# A nanobody against a DUF5071 domain

The target was a DUF5071 domain-containing protein from Bacillales, of which the sequence here may represent one domain. The site lay on its C-terminal helices and an adjoining loop, and the binder was a nanobody.

Target sequence: MDVRELIPEHKSDFERIEKLKNRDIESIRPIIPELMQWLQDSNWPIAFDVREILLPFNKDLLPHIRYVLNTSDGEWKYFLLTDFVSQLPKETIAELEHELIQITSNPSESDKYSEVDEAAQHILNSLYG

Starting nanobody: EVQLVESGGGLVQPGGSLRLSCTTSTSFFNFIQLGWYRQAPGKQRELVASILKSGATYYADSMKGRFTISRDNARNTVFLEMNNLTTEDTAVYYCNALELLGGGGSAAYWGQGTQVTVSS

The predicted pose of the binder on its target:
Amino acid sequence: MDVRELIPEHKSDFERIEKLKNRDIESIRPIIPELMQWLQDSNWPIAFDVREILLPFNKDLLPHIRYVLNTSDGEWKYFLLTDFVSQLPKETIAELEHELIQITSNPSESDKYSEVDEAAQHILNSLYG
Amino acid sequence: EVQLVESGGGLVQPGGSLRLSCTTSTSFFNFIQLGWYRQAPGKQRELVASILKSGATYYADSMKGRFTISRDNARNTVFLEMNNLTTEDTAVYYCNALELLGGGGSAAYWGQGTQVTVSS
């Protein structure tokens, strides 16, 4: 059985989404990086389902989230913060405090253009509020 | 109003050391982060070191083992100890602070910068 056959192949691939939802969570773990790619645009039809499949991995998501936050892809970072990171437990979000402070305090030009700095600020305020 | 004033920059030979200071006009307990950034000509501003309200410190990879950030709560001062300096460390160094405001906003504060030049 090849877990890589469960990676969605297009933005409306609900057939693979259904198969992923029926799999044991530990069998999905090796394809977390590939599933993260489907969070680039929250308007993609399967984006909600991919987030729901990924959220239970909790702190194991942190290296993958950090990878995205270190790219120059402002839209991916914006959707990741507003629609995915915001749904993690507060103790998990707190592990990203440094990255969130960096984005809020010293945003790149792409961060500002895509409002990533505003998304990071909102999350920081929720941690301290 | 919040003011950040850097001092301690200057000319130093390769292998030398400098200590930068940044004094804040208000208690740094108002800030969730204090940090040092630098900008060399033609480059983007980059993190050097930061210290969080919790006391946790962060360093850019190229500064690890050479630079140390610290703070003096009584004097509202944050320090950057720089050792084993090379010509690649030549830049303007900026003090930075981040404050979360009531009503869900934030404010980032920057000093005017202090020049560090490493040249033989």
């Amino acid at each position: 059985m090849d877990v890589r056959e469960l990676i969605p192949e297009h933005k409306s691939d609900f057939e693979r989404i259904e198969k992923l939802k029926n799999r044991d969570i530990e069998s999905i773990r090796p394809i977390i990086p590939e599933l993260m790619q489907w969070l680039q645009d929250s308007n993609w039809p399967i984006a909600f389902d991919v987030r729901e499949i990924l959220l239970p991995f909790n702190k194991d998501l942190l290296p993958h989230i950090r990878y995205v936050l270190n790219t120059s892809d402002g839209e991916w970072k914006y959707f990741l913060l507003t629609d995915f990171v915001s749904q993690l437990p507060k103790e998990t979000i707190a592990e990203l405090e440094h990255e969130l402070i960096q984005i809020t305090s010293n945003p790149s030009e792409s961060d500002k253009y895509s409002e990533v700095d505003e998304a990071a600020q909102h999350i920081l305020n929720s941690l301290y509020g | 109003e919040v003011q950040l004033v850097e001092s301690g920059g200057g000319l130093v030979q390769p292998g030398g050391s400098l200590r930068l200071s940044c004094t804040t006009s208000t208690s740094f307990f108002n800030f969730i982060q204090l940090g040092w950034y630098r900008q060399a000509p033609g480059k983007q501003r980059e993190l050097v070191a930061s210290i969080l309200k919790s006391g946790a410190t962060y360093y850019a990879d190229s500064m690890k083992g050479r630079f140390t950030i610290s703070r003096d709560n009584a004097r509202n001062t944050v320090f950057l100890e720089m050792n084993n300096l090379t010509t690649e460390d030549t830049a303007v160094y900026y003090c930075n602070a981040l404050e979360l405001l009531g009503g869900g906003g934030s404010a980032a504060y920057w000093g005017q910068g202090t020049q560090v030049t490493v040249s033989s």

Every structure and binding outcome here was computed, and none was measured. Residues are numbered sequentially along each chain, not by an antibody scheme. Each design altered the running best, initially the starting nanobody.

## CDR3 and CDR1 against the helices

The first design put valine in place of Leu100 and phenylalanine in place of Gly104, both in CDR3. The leucine had rested on the target's Leu124, Asn125 and Tyr128, and the glycine's backbone had hydrogen-bonded to Gln121 and Asn125. Set against the running best, the variant was predicted to be a far weaker binder, and no reliable pose emerged. Valine may have reached too little of the helix, or phenylalanine may have disturbed the loop's backbone; the effects could not be separated.

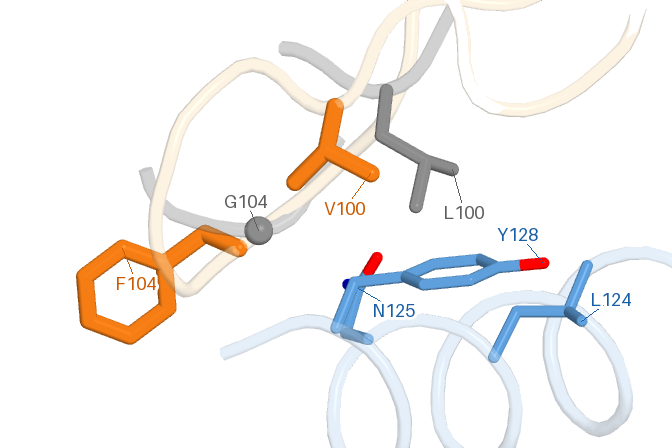
Valine in place of Leu100 and phenylalanine in place of Gly104, near target Leu124, Asn125 and Tyr128, with old side chains gray, new ones orange and target residues blue. These views use one predicted model apiece and draw its polar contacts as dashes; the description keeps to bonds found in a majority of the models.

Next came phenylalanine in place of Leu98, a CDR3 residue lying against the target's Ile101, Thr104 and Ser105. Carrying it, the binder was expected to attach about as firmly, and leucine was retained. The ring kept those partners and reached Leu124. The binder's Gln33 and Ser50 gained hydrogen bonds, but its Arg45 and Asn96 lost theirs and Leu47 left the target's Gln102, so gains and losses may have cancelled.

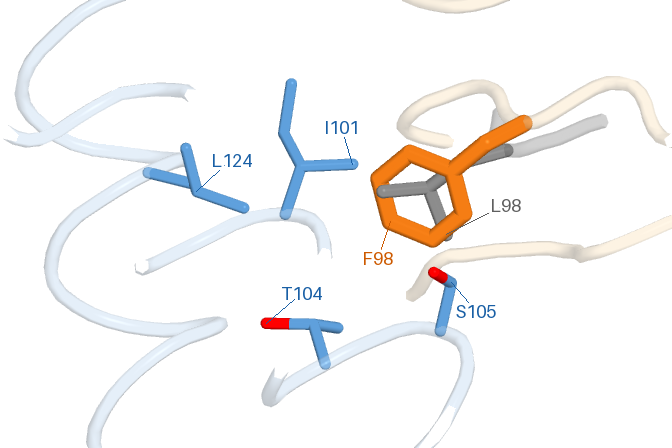
Phenylalanine in place of Leu98, with target Ile101, Thr104, Ser105 and Leu124.

In CDR1, glycine in place of Gln33 removed a side chain that had leaned on the target's Ile101. Predicted affinity improved, and this design became the running best. Glycine only grazed Ile101, but the binder's Ser50 now hydrogen-bonded to the target's His98, and Arg45 made a backbone hydrogen bond with Asn106. The binder's Tyr37 and Asn96 lost hydrogen bonds, and its Leu98 left the target's Ser105. Removing bulk probably let the surfaces settle into a better fit.

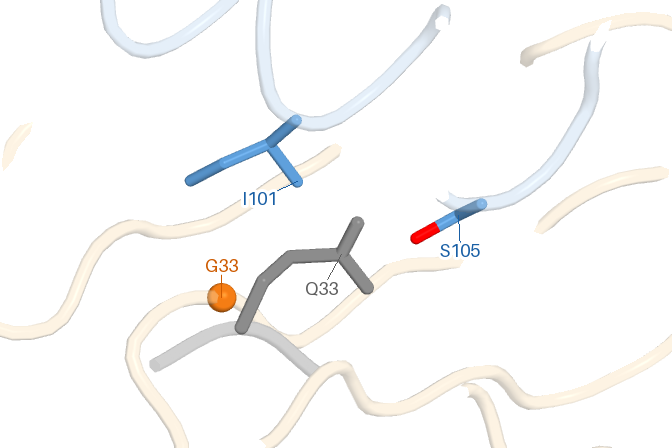
Glycine in place of Gln33, with target Ile101 and Ser105.

Phenylalanine in place of Leu98 was then tried alongside Gly33, where the leucine touched the target's Ile101 and Thr104. This variant was predicted to bind less tightly than the running best. The ring added Ser105 and Leu124, but the backbone hydrogen bond between the binder's Arg45 and the target's Asn106 disappeared. The ring's value apparently depended on how the surrounding interface was seated.

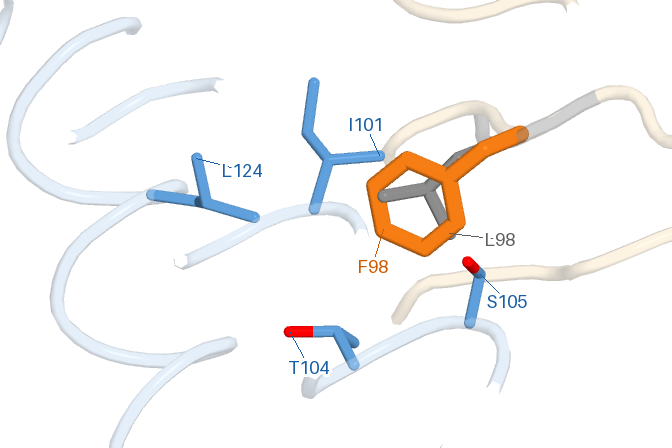
Phenylalanine in place of Leu98, beside target Ile101, Thor104, Ser105 and Leu124.

Valine in place of Gly33 added a branched side chain where the binder only skimmed the target's Ile101. The variant was modelled as a much weaker binder than the running best. Valine did meet Ile101, but the binder's Ser50 lost its hydrogen bond to His98, and Leu52 lost touch with Glu97. Like the original glutamine, valine may have acted as a wedge, making a local contact at the expense of neighbouring CDR2.

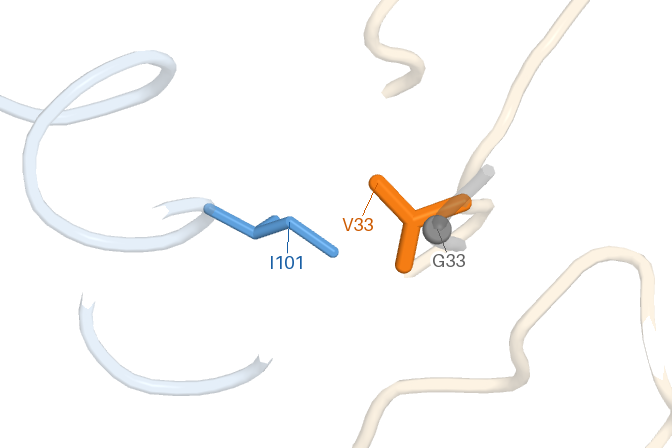
Valine in place of Gly33, with target Ile101.

Leucine in place of Ala108 enlarged a CDR3 residue in marginal contact with the target's Ser105. With it, the binder was expected to attach less firmly. Leucine pressed against Ser105 and the binder's Tyr37 regained a hydrogen bond to Gln102, but its Trp110 parted from Asn106. The larger side chain probably displaced that framework contact while gaining little from a small polar partner.

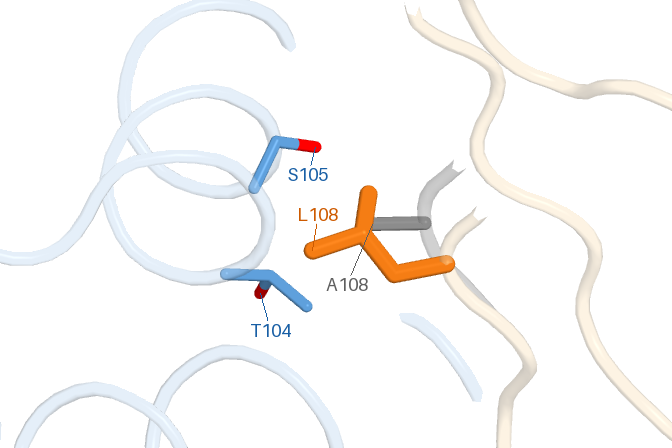
Leucine in place of Ala108, with target Thr104 and Ser105.

The next design put glutamine in place of Leu98, which lay on the target's Ile101 and Thr104. Predicted affinity worsened sharply, and the complex could not be modelled with confidence. Leucine and phenylalanine had both supported a pose, suggesting that this position needed a nonpolar group. An amide buried against isoleucine would give up its hydrogen bonds to water with little in return.

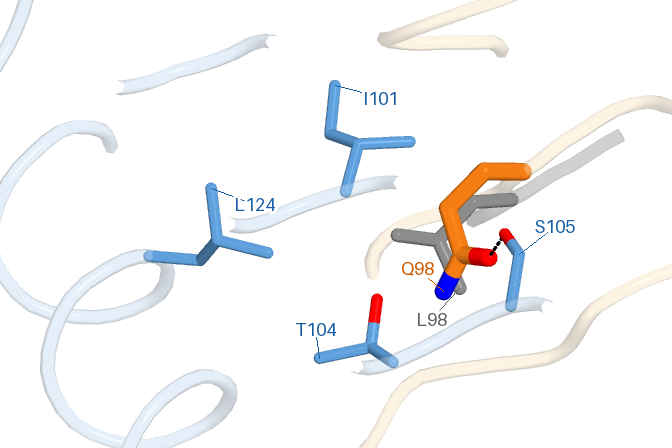
Glutamine in place of Leu98, with target Ile101, Thr104, Ser105 and Leu124.

Phenylalanine in place of Ile32, in CDR1, was paired with isoleucine in place of Leu100. Ile32 had touched the target's Ile101, Leu124 and Tyr128, while Leu100 had touched Leu124, Asn125 and Tyr128. The variant was predicted to bind far less tightly than the running best, and its placement was uncertain. Both substitutions preserved hydrophobicity, so shape was the likelier problem, whether the ring's bulk, isoleucine's branching close to the backbone, or both.

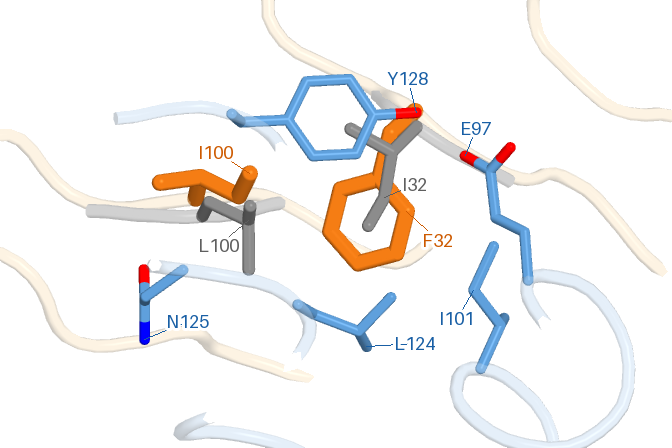
Phenylalanine in place of Ile32 and isoleucine in place of Leu100, laid onto the earlier pose near target Ile101, Leu124, Asn125 and Tyr128.

Tryptophan in place of Ile32 altered that CDR1 contact with the target's Ile101, Leu124 and Tyr128 on its own. Against the running best, it was computed to be a far weaker binder, without a dependable pose. A patch that accommodated isoleucine probably had no room for a broad, rigid indole.

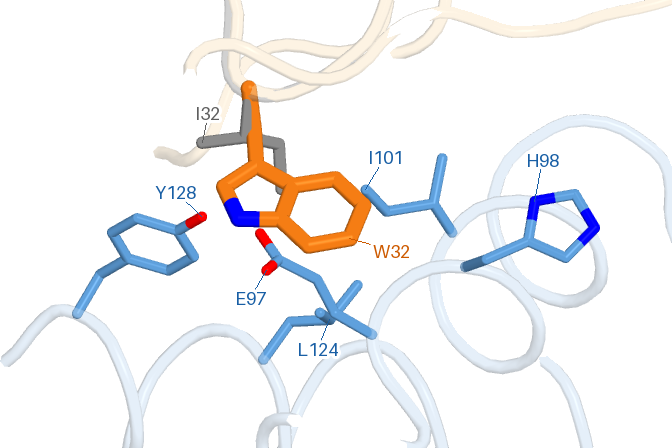
Tryptophan in place of Ile32, laid onto the earlier pose near target Ile101, Leu124 and Tyr128.

## CDR2 and the target's His98

Glycine in place of Tyr58 removed a CDR2 ring that had lain against the target's His98. Carrying this substitution, the binder was expected to attach more firmly, and the design became the running best. Glycine scarcely reached the histidine, but the binder's Leu52 now did, and its Trp110 gained contact with the target's Ser105. The tyrosine may have been holding the binder away from a closer fit.

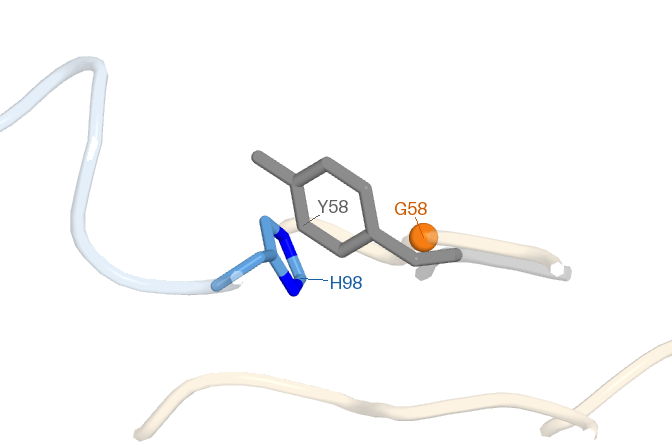
Glycine in place of Tyr58, with target His98.

Glutamine in place of Leu52 came together with asparagine in place of Ser106 in CDR3. The leucine had covered the target's Glu97 and His98, and the serine had nestled against Gln121, with both backbone and side-chain hydrogen bonding. Predicted affinity fell steeply. Glutamine kept only Glu97, while asparagine stayed bonded to Gln121 but lost the backbone bond. The binder's Ala108 and Trp110 also left the target's Ser105. Either substitution could have loosened the fit.

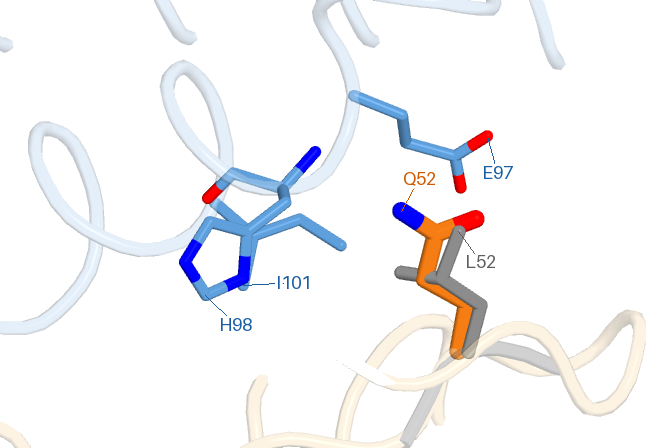
Glutamine in place of Leu52, with target Glu97, His98 and Ile101.

Arginine in place of Gly58 put a long, charged side chain where the binder just brushed the target's His98. The variant was predicted to bind much less tightly than the running best. Arginine lay against His98 and formed a salt bridge with Glu99, yet the binder's Trp110 lost the target's Ser105. Bulk here again seemed to hinder seating, and a probably solvent-exposed charge pair did not compensate.

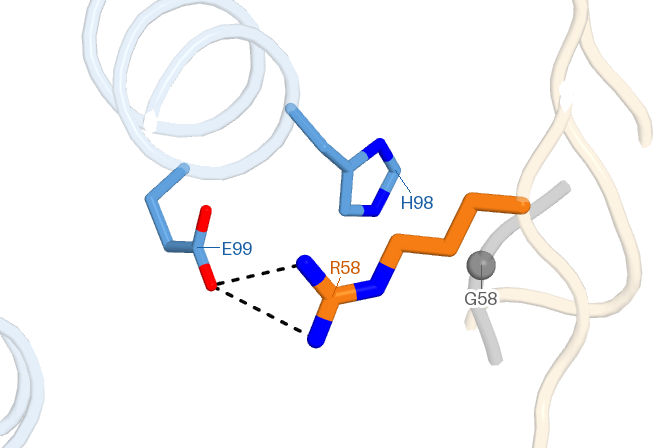
Arginine in place of Gly58, with target His98 and Glu99.

## Around Ser105, Ile101 and Tyr128

Arginine in place of Asn96 changed a residue at the base of CDR3 that had only slight contact with the target's Ser105. The variant was modelled as a far weaker binder than the running best, and no trustworthy pose was found. Asparagine's sparse contacts did not explain this, though arginine may have forced bulk and charge into a confined space.

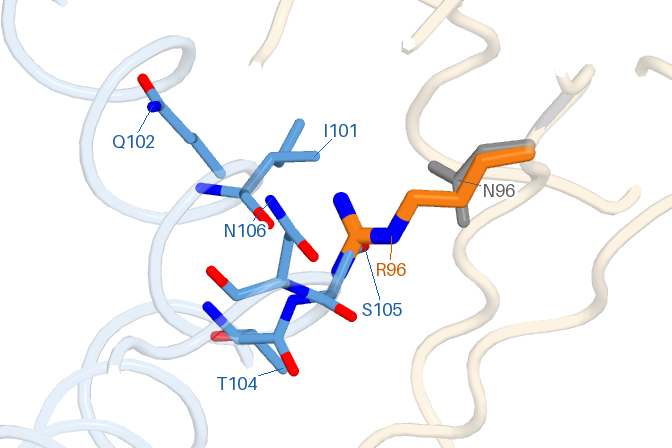
Arginine in place of Asn96, laid onto the earlier pose near target Gln102, Ser105 and Asn106.

Glutamine in place of Gly33 and phenylalanine in place of Gly58 filled positions that had merely skirted the target's Ile101 and His98, respectively. With both, the binder was expected to attach far less firmly. Each new side chain met its neighbour, and the binder's Tyr37 and Leu98 regained contacts. However, Ile32 left the target's Leu124, Leu52 left His98, and the backbone bond between Arg45 and Asn106 was lost. This fitted a preference for minimal bulk at both positions, although neither share was isolated.

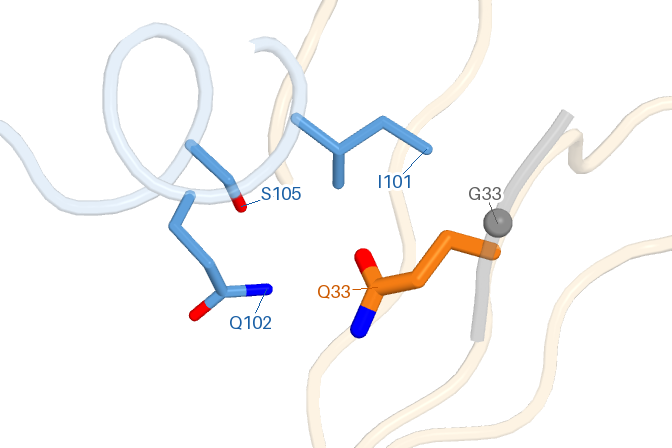
Glutamine in place of Gly33, with target Ile101, Gln102 and Ser105.

Arginine in place of Leu100 changed the CDR3 side chain seated on the target's Leu124, Asn125 and Tyr128. Predicted affinity worsened greatly, with no convincing arrangement of the complex. A long, charged group was probably a poor match for this largely nonpolar patch.

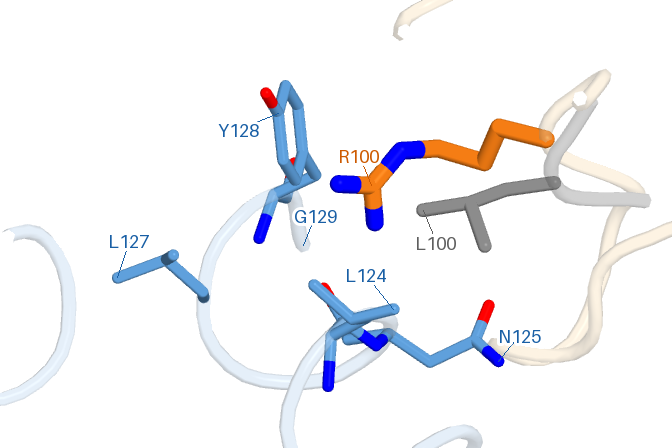
Arginine in place of Leu100, laid onto the earlier pose near target Leu124, Asn125 and Tyr128.

Phenylalanine in place of Ile32 was combined with histidine in place of Gly105 in CDR3. The isoleucine had contacted the target's Ile101, Leu124 and Tyr128, and the glycine had lightly touched Gln121 and Asn125. The variant was predicted to bind far less tightly than the running best, and its pose was unresolved. That agreed with the other aromatic substitutions at position 32, but histidine might also have constrained the glycine-rich loop.

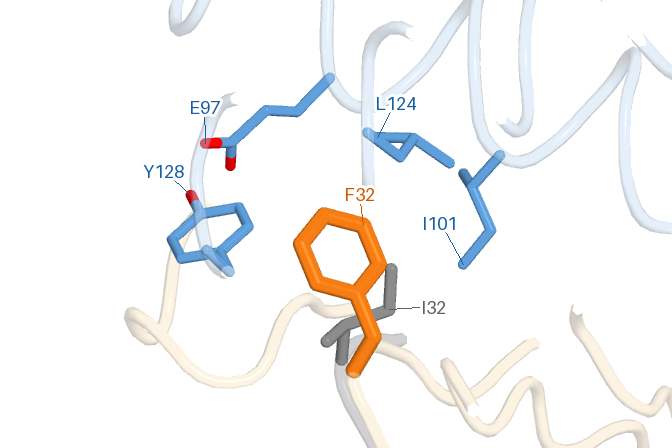
Phenylalanine in place of Ile32, with target Glu97, Ile101, Leu124 and Tyr128.

Serine in place of Ala56, in CDR2, accompanied phenylalanine in place of Leu98. The alanine had hardly touched the target's His98, and the leucine had rested on Ile101 and Thr104. Set against the running best, this variant was predicted to be a stronger binder, and it was carried forward. Serine engaged His98 through backbone and side-chain hydrogen bonding. Phenylalanine kept leucine's partners and added Leu124, which the binder's Ile32 relinquished. The new hydrogen bonding was a plausible cause, since the ring had not helped before. However, serine was never tested alone, and the ring may have fitted differently with Gly58 present.

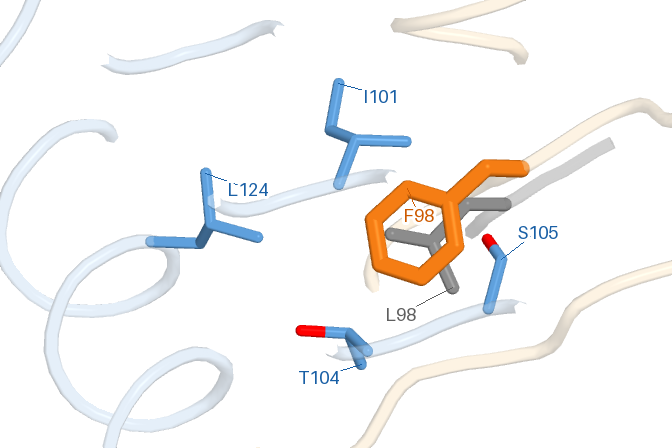
Phenylalanine in place of Leu98, among target Ile101, Thr104, Ser105 and Leu124.

## The interface as a whole

That last design was the best overall, carrying Gly33, Ser56, Gly58 and Phe98. It was predicted to bind far better than the starting nanobody, with a confidently modelled interface.

Final nanobody: EVQLVESGGGLVQPGGSLRLSCTTSTSFFNFIGLGWYRQAPGKQRELVASILKSGSTGYADSMKGRFTISRDNARNTVFLEMNNLTTEDTAVYYCNAFELLGGGGSAAYWGQGTQVTVSS

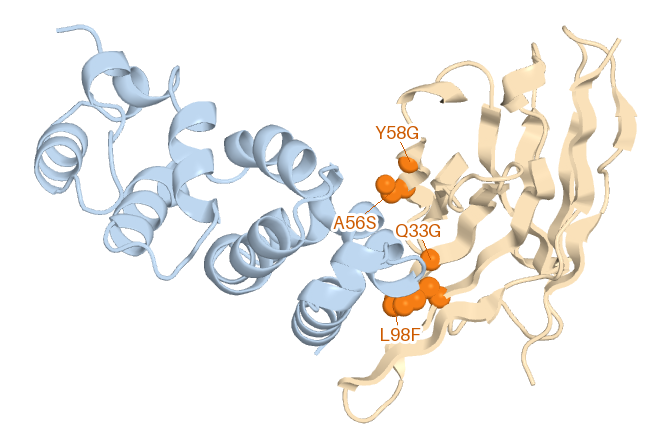
The whole final complex, with the target pale blue, the binder pale orange and side chains that differ from the start as orange spheres.

The predictions favored closely fitted nonpolar side chains over the target's Ile101, Thr104, Leu124 and Tyr128: isoleucine at binder position 32, leucine at 100, and phenylalanine or leucine at 98, depending on context. Small polar groups suited the edges, with the binder's Ser50 and Ser56 bonding to His98 beside Leu52, and its Gly104 and Ser106 holding the helix around Gln121. Framework residues Tyr37, Arg45, Leu47 and Trp110 covered the target's Gln102, Ser105 and Asn106.

The predictions also favored leaving room, with glycine at binder positions 33 and 58 and alanine at 108. They argued against large rings at 32, a polar amide at 98, and arginine at 58, 96 or 100. On this target, a side chain's added contact often came at the cost of the fit elsewhere.